# A nanobody against the helical face of a DUF721 protein

The surface covered by this nanobody is a largely helical face of a DUF721 domain-containing protein from Cytophagales, where leucine, isoleucine and methionine side chains lie among charged ones. Nothing was measured at the bench: every structure and outcome here is a computational prediction.

Target sequence: MAGYNKKGSKRNAGISTLKDSIQEMFKEFKLDAKYKETELIKSWPELMGPMIAKRTTKVFIKDKKMFVKLNSAPLKRELSMSRSKILALFHQKFGEILIEDIVFL

Starting nanobody: QVQLAESGGGLVQPGGSLRLSCSASGGTDGIAAMGWYRQAPGKQRELVASILLLVSRLTNYADSVKGRFTISRDNVEKRVYLEMNNLKPEDTAVYYCNAQKLGVNYWGQGTQVTVSS

The predicted pose of the binder on its target:
Amino acid sequence: MAGYNKKGSKRNAGISTLKDSIQEMFKEFKLDAKYKETELIKSWPELMGPMIAKRTTKVFIKDKKMFVKLNSAPLKRELSMSRSKILALFHQKFGEILIEDIVFL
Amino acid sequence: QVQLAESGGGLVQPGGSLRLSCSASGGTDGIAAMGWYRQAPGKQRELVASILLLVSRLTNYADSVKGRFTISRDNVEKRVYLEMNNLKPEDTAVYYCNAQKLGVNYWGQGTQVTVSS
Repeated sequence: MAGYNKKGSKRNAGISTLKDSIQEMFKEFKLDAKYKETELIKSWPELMGPMIAKRTTKVFIKDKKMFVKLNSAPLKRELSMSRSKILALFHQKFGEILIEDIVFL
Repeated sequence: QVQLAESGGGLVQPGGSLRLSCSASGGTDGIAAMGWYRQAPGKQRELVASILLLVSRLTNYADSVKGRFTISRDNVEKRVYLEMNNLKPEDTAVYYCNAQKLGVNYWGQGTQVTVSS
């Protein structure tokens, strides 16, 4: 593979070319993780619908958990009681387990 | 995949009442919300009322129908109703049932409601 795009040059040879290929692989891992995180965050309003999206102020991912801040204490209580149903929606949407828990703030 | 069947439309005098019904079939597990939209000739389809089915019991109403319309569901969550009271000529429209599952909207064929003297 080495096609090598480190620092804008693929024409480096030898041992520095191998090092450049390893650095490109790490960059691709970071992009893939960021892409999945973005897709998870975008899916919150899609799966939960406009009534819940309207009451959601922040969504982020950390340590395979989705954190959701709501501006309604009654809704926060109701969604906390339905956590497993909400997780099932995400597992069904993505066909794999990308988050292991959801935390309502 | 989800199929929706509406009923209960018709002609009614101003001040009258109607009850719309919508039943869902075909993969109804996981429906997150159901509701009613309406479209009058020459106008865009607008939300009338919606109710969450899966994770909450929140309801939402268009301002123009608050206090006059009530959305509800049966206890087994396979049917929703729209009770329309004190109907006005401006409520005249085709009413569509809507269901949302996994981010996808499903629509019924619509039922005509006409409010006229």

Residues are numbered sequentially along each chain, without an antibody numbering scheme. At the start, the binder's CDR2 ran from target M48, M51, I52 and R55 across to the stretch between L75 and L89. Framework N60 also touched target M51, and L102 of CDR3 lay against target L47, L89 and Q92. Each step applied script-chosen mutations to the template, meaning the best design so far, and was compared with it.

## The three CDRs on the helical face

Step 1, G30F/L54I/K101R, ranked higher than the start and became the template. In CDR1, G30 had only grazed target L89, whereas F30 lay against A88, L89 and Q92. In CDR2, I54 kept the leucine's contact with target K85 but lost L89. CDR3 position 101 made no lasting contact with either side chain. The new aromatic packing is a plausible source of the gain, although it was not tested alone.

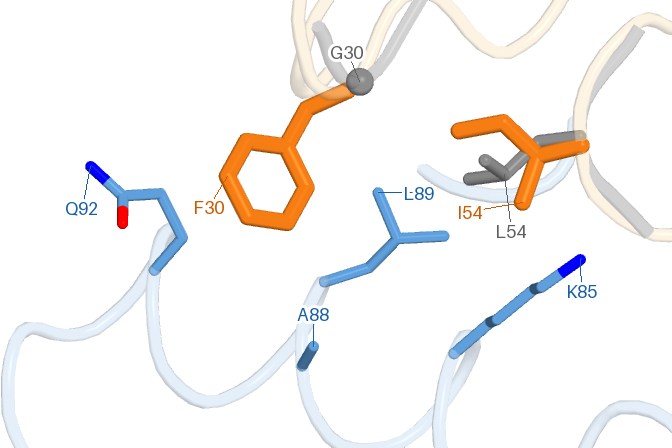
L54I and G30F near target K85, A88, L89 and Q92, with old side chains gray, new ones orange and target residues blue. The close-ups each come from a single predicted structure, whose polar contacts are dashed; the discussion ignores those that don't recur across predictions.

In step 2, A33V/I51T/L52D ranked higher again and was carried forward. V33 in CDR1 brushed target M48 through M51, where alanine had made no stable contact. In CDR2, T51 stayed at the fringe of target M51, as isoleucine had, and D52 kept target I52 while giving up M51. These modest changes do not explain the improvement.

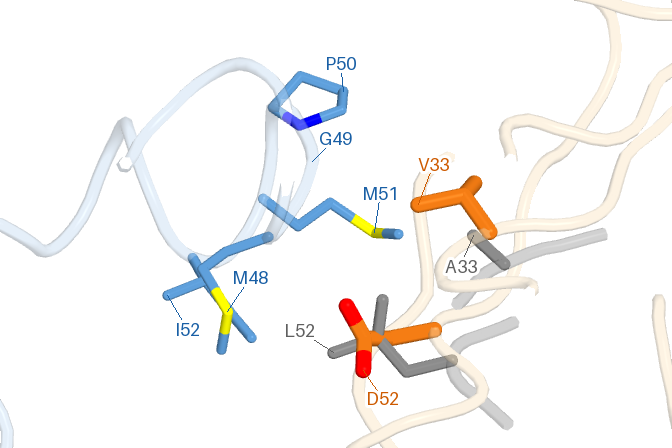
L52D and A33V beside target M48, G49, P50, M51 and I52.

Step 3 tried L102F, which ranked lower. The CDR3 leucine had rested on target L47 and Q92. Phenylalanine added L89 and K93, and binder G103 gained a backbone hydrogen bond with target E46. Broader contact did not help, perhaps because the ring needed the loop to shift.

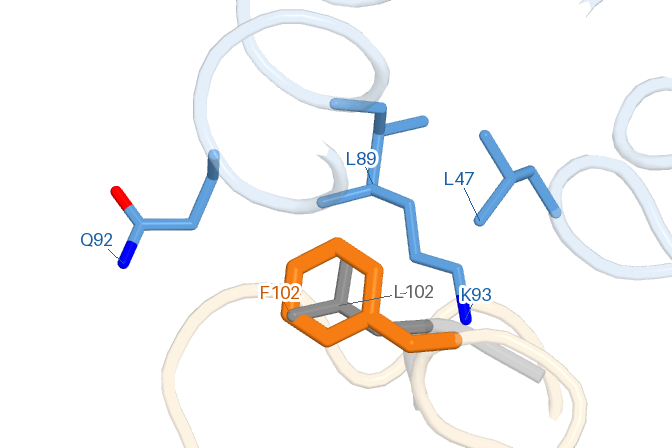
L102F with target L47, L89, Q92 and K93.

## CDR2 between target M51 and L89

D52E/S56D/G103A, step 4, ranked far lower. The nanobody bound in a different orientation, with E52 trading target I52 for a salt bridge to R55. Binder S56 had hydrogen-bonded to target E78, but D56 had no lasting partner, possibly because the two acids repel. A103 made packing and backbone contacts with target L47, which glycine had only skimmed. The rearrangement leaves individual effects unclear.

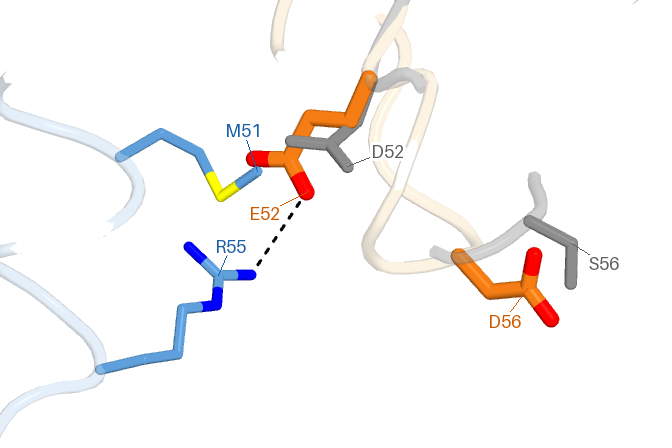
D52E and S56D near target M51 and R55, with the old binder laid onto the new pose.

Step 5 combined V55L/L58W/L102F and ranked far lower. The model could not place this variant reliably. In the template, V55 had touched target E78 and L79, L58 had touched M51 and R55, and L102 had touched L47 and Q92. Enlarging all three may have crowded the interface.

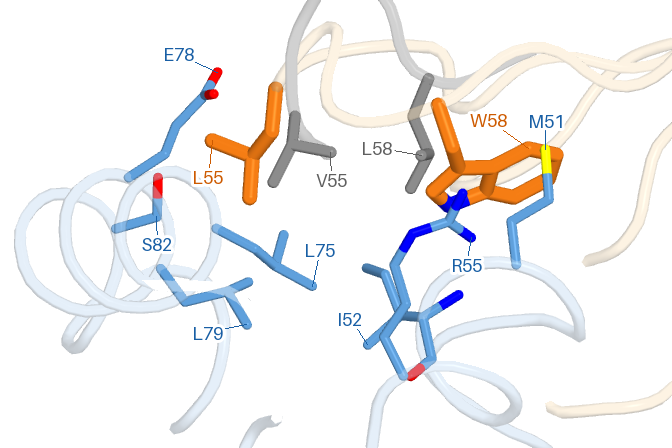
V55L and L58W laid onto the template's pose, near target M51, R55, L75, E78 and L79.

The reversion I54L in step 6 ranked higher and became the template. I54 had by then been resting on target M48. Leucine returned to K85 and L89, and binder L102 gained contact with target K93. The two side chains are isomers, so shape probably mattered: leucine branches farther from the backbone and may better reach L89 and the aliphatic stem of K85.

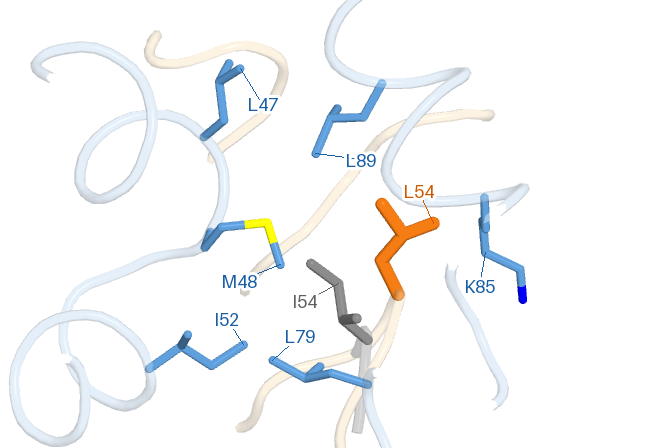
I54L among target L47, M48, I52, L79, K85 and L89.

With V55Y alone, step 7 ranked far lower. Valine had sat against target L79, S82, K85 and I86. Tyrosine left S82 and extended to M48, I52 and L89. Binder L102 also picked up target L89, but L54 lost it, and binder R57 lost its backbone hydrogen bond to target E78. The ring seems to have gained its contacts by disturbing its CDR2 neighbors.

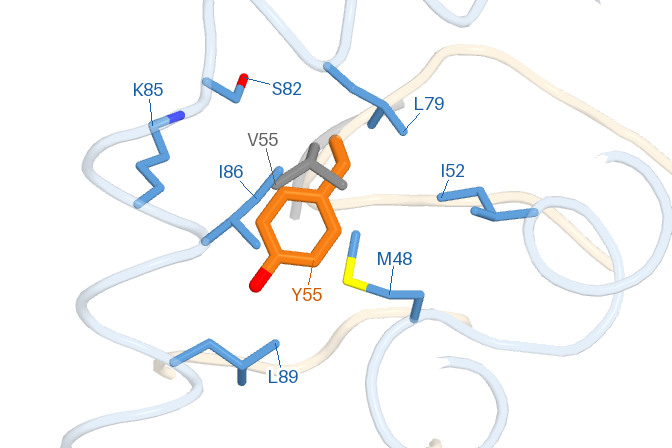
V55Y among target M48, I52, L79, S82, K85, I86 and L89.

Step 8, D52R/S56L/L58K, ranked far lower, and no dependable complex emerged. In the template, D52 had touched target M51, S56 had grazed I52, L75 and E78, and L58 had covered M51, R55 and L75. Two positive side chains near target R55 could be unfavorable, though the three mutations cannot be separated.

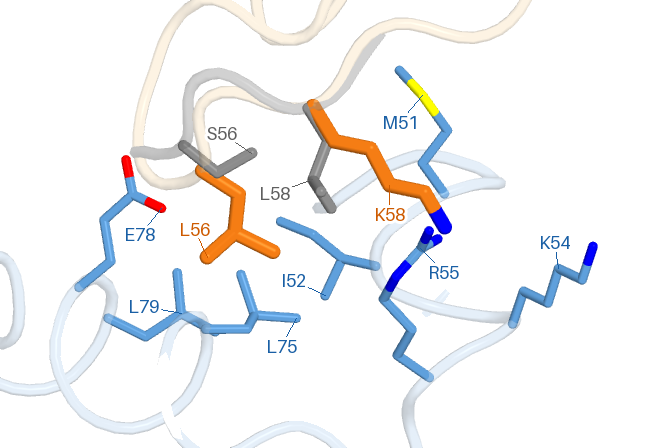
L58K and S56L laid onto the template's pose, near target M51, I52, R55, L75 and E78.

## CDR3, CDR2 and the patch around target L47 and L89

G103P ranked far lower in step 9. The CDR3 glycine had made only glancing contact with target E46 and L47, yet the proline variant could not be positioned with confidence. Proline restricts the backbone and removes its amide hydrogen, so the loop may have lost a conformation it needed.

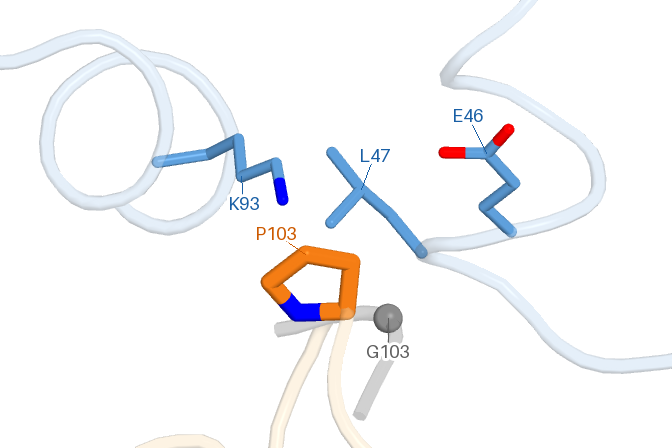
G103P laid onto the template's pose, near target E46, L47 and K93.

Step 10 introduced L54D/Q100H/L102D and ranked far lower. The binder moved to another orientation. Position 54 left target K85 and L89 for a salt bridge with R77. H100 reached target I52 and hydrogen-bonded to E78, whereas glutamine had brushed G49 and P50. Position 102 left target Q92 and K93 for a hydrogen bond with S82 and a salt bridge with K85. The new ion pairs apparently did not compensate for the lost leucine packing.

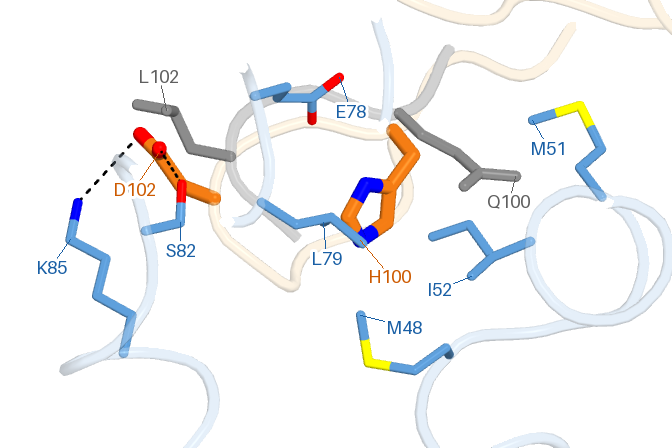
L102D and Q100H near target I52, E78, S82 and K85, with the old binder laid onto the new pose.

For step 11, L54Y/V55W/G103L, the design ranked far lower. Y54 lost steady contact altogether. W55 left target L79 and S82, spread onto M48, I52 and L89, and hydrogen-bonded to the L47 backbone, while L103 leaned on target E46. Binder D52 and N60 both lost target M51, and F30 slid from A88 toward L47 and K93. The added bulk appears to have reseated the interface.

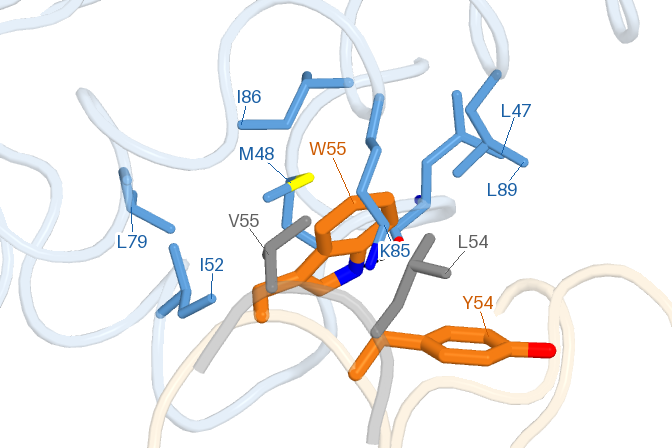
V55W and L54Y near target L47, M48, I52, L79, K85, I86 and L89.

Step 12, L54F/Q100M/L102K, ranked lower. F54 kept target K85 and L89 and added M48 and I86, while binder V55 moved from S82 and I86 toward L75 and E78. M100 settled on target L47 and G49. K102 touched target L89 and hydrogen-bonded to Q92, but lost K93. As in step 7, a ring in CDR2 may have displaced its neighbor, although the CDR3 mutations could also have contributed.

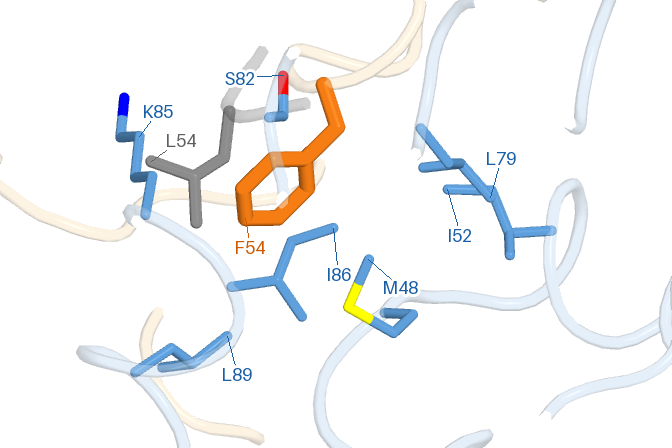
L54F among target M48, I52, L79, S82, K85, I86 and L89.

## CDR2 beside target M51 and R55

The conservative mutation L58M ranked far lower in step 13. Methionine retained the leucine's contacts with target M51, R55 and L75 and added I52, so the contacts do not account for the drop. One possibility is that leucine's branched, less flexible shape fits this site better.

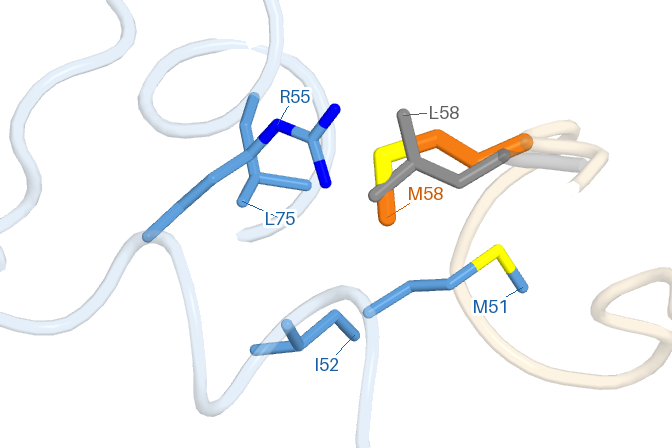
L58M with target M51, I52, R55 and L75.

Step 14 made D52G/L58S/N105D, which ranked far lower and gave no trustworthy binding orientation. D52 and L58 had both rested on target M51, with L58 also covering R55 and L75. N105 in CDR3 had no steady partner. Trimming the two CDR2 side chains probably removed useful packing, but neither was shortened alone.

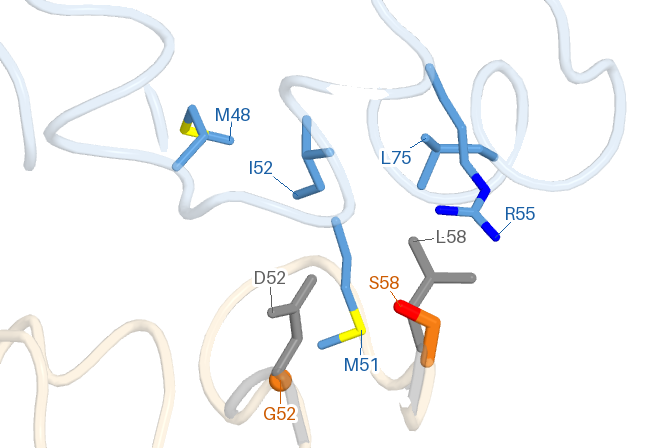
L58S and D52G laid onto the template's pose, near target M51, I52, R55 and L75.

## The loops along target E46 to M51 and Q92 to K93

On its own, L102Q ranked far lower in step 15. Leucine had lain against target Q92 and K93, with a backbone hydrogen bond to K93. Glutamine lost these and touched L47, while binder G103 formed the backbone bond with target E46 also seen in step 3. A polar amide may be a poor match for the aliphatic stems of Q92 and K93.

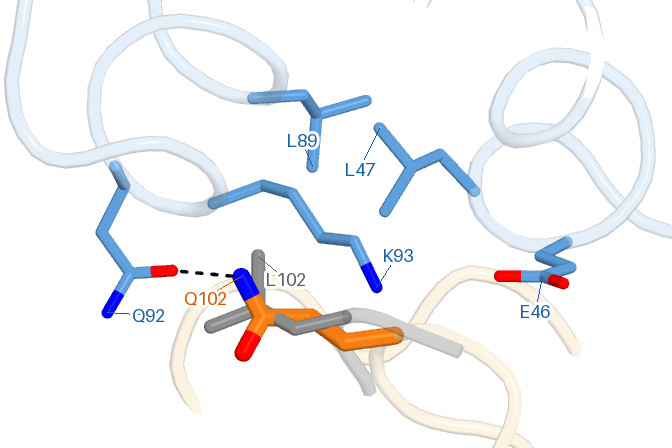
L102Q with target E46, L47, L89, Q92 and K93.

T51V/V55Y/Q100W ranked lower in step 16. Binder position 51 still only grazed target M51. Y55 kept target S82, K85 and I86 but lost L79, and binder L54 again lost target L89. W100 covered target G49 and P50, which glutamine had merely brushed, and hydrogen-bonded to the E46 backbone. The drop was smaller than for V55Y alone, so one or both accompanying mutations may have partly compensated.

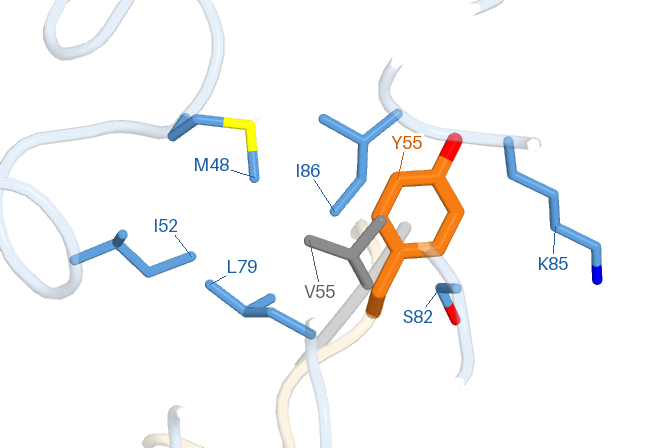
V55Y near target M48, I52, L79, S82, K85 and I86.

Step 17, T51D, ranked far lower, with no reliable placement on the target. The CDR2 threonine had hardly touched target M51, so lost contact is an unlikely cause. Isoleucine, threonine and valine are all uncharged and beta-branched, and aspartate may have disturbed the base of the loop.

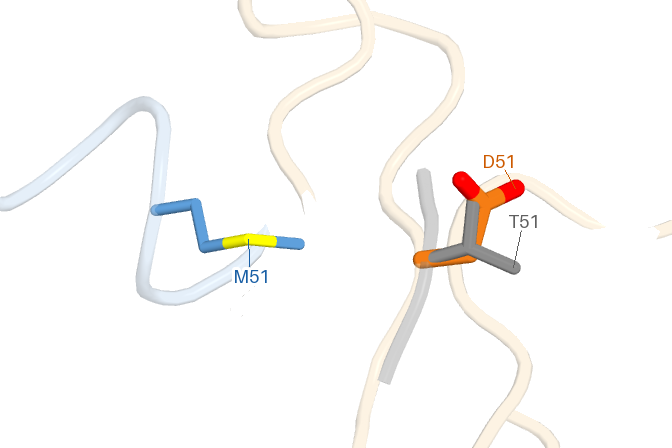
T51D laid onto the template's pose, beside target M51.

In step 18, V33L/L54H/L102I ranked far lower, and the model settled on no convincing complex. V33 had skimmed target M48, G49 and P50, L54 had rested on K85 and L89, and L102 had held Q92 and K93. With all three CDRs changed, the responsible mutation could not be identified.

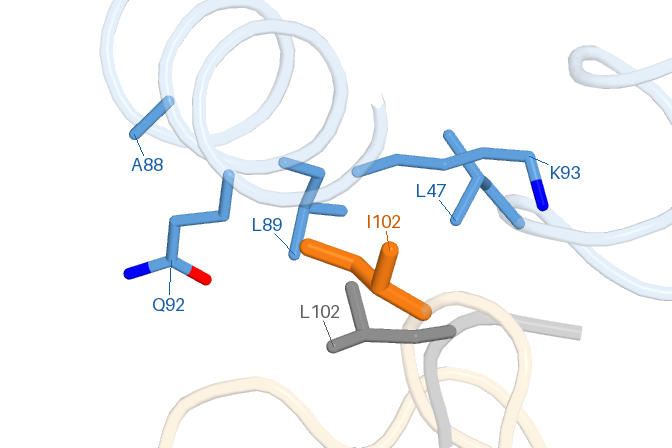
L102I laid onto the template's pose, near target L47, A88, L89, Q92 and K93.

## What this surface wants

The best design was the template from step 6, carrying G30F/A33V/I51T/L52D/K101R with L54 restored. It ranked far higher than the start, and its interface was predicted with confidence.

Final nanobody: QVQLAESGGGLVQPGGSLRLSCSASGGTDFIAVMGWYRQAPGKQRELVASTDLLVSRLTNYADSVKGRFTISRDNVEKRVYLEMNNLKPEDTAVYYCNAQRLGVNYWGQGTQVTVSS

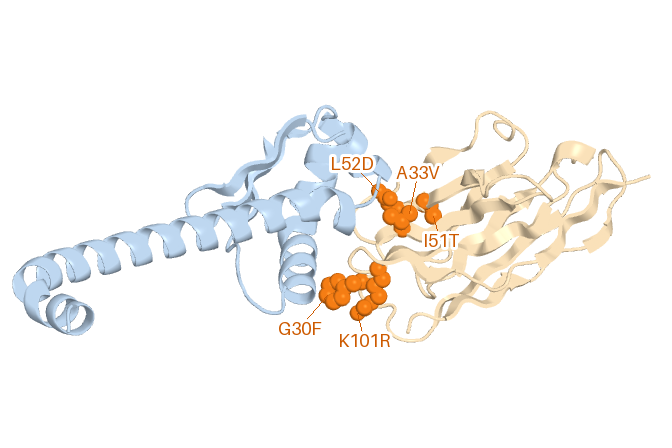
The whole final complex, with the target pale blue, the binder pale orange and side chains that differ from the start as orange spheres.

The predictions favor closely fitted hydrophobic side chains. Single mutations supported leucine at binder position 54 for target K85 and L89, compact valine at 55 for L79, S82, K85 and I86, leucine at 58 for M51, R55 and L75, and leucine at 102 for Q92 and K93. Phenylalanine at 30 covered target A88, L89 and Q92, though its benefit was never isolated. Binder D52 and N60 against target M51, and backbone hydrogen bonds from R57 to target E78 and from L102 to target K93, completed the interface.

The predictions disfavor aromatic rings at binder positions 55 and 102, methionine at 58, glutamine at 102, aspartate at 51 and proline at 103. Combinations that put rings at 54 or charges in place of the three leucines also ranked lower. On this target, extra contacts and new salt bridges were poor guides to rank, and the modelled interface did best when its aliphatic side chains stayed in place.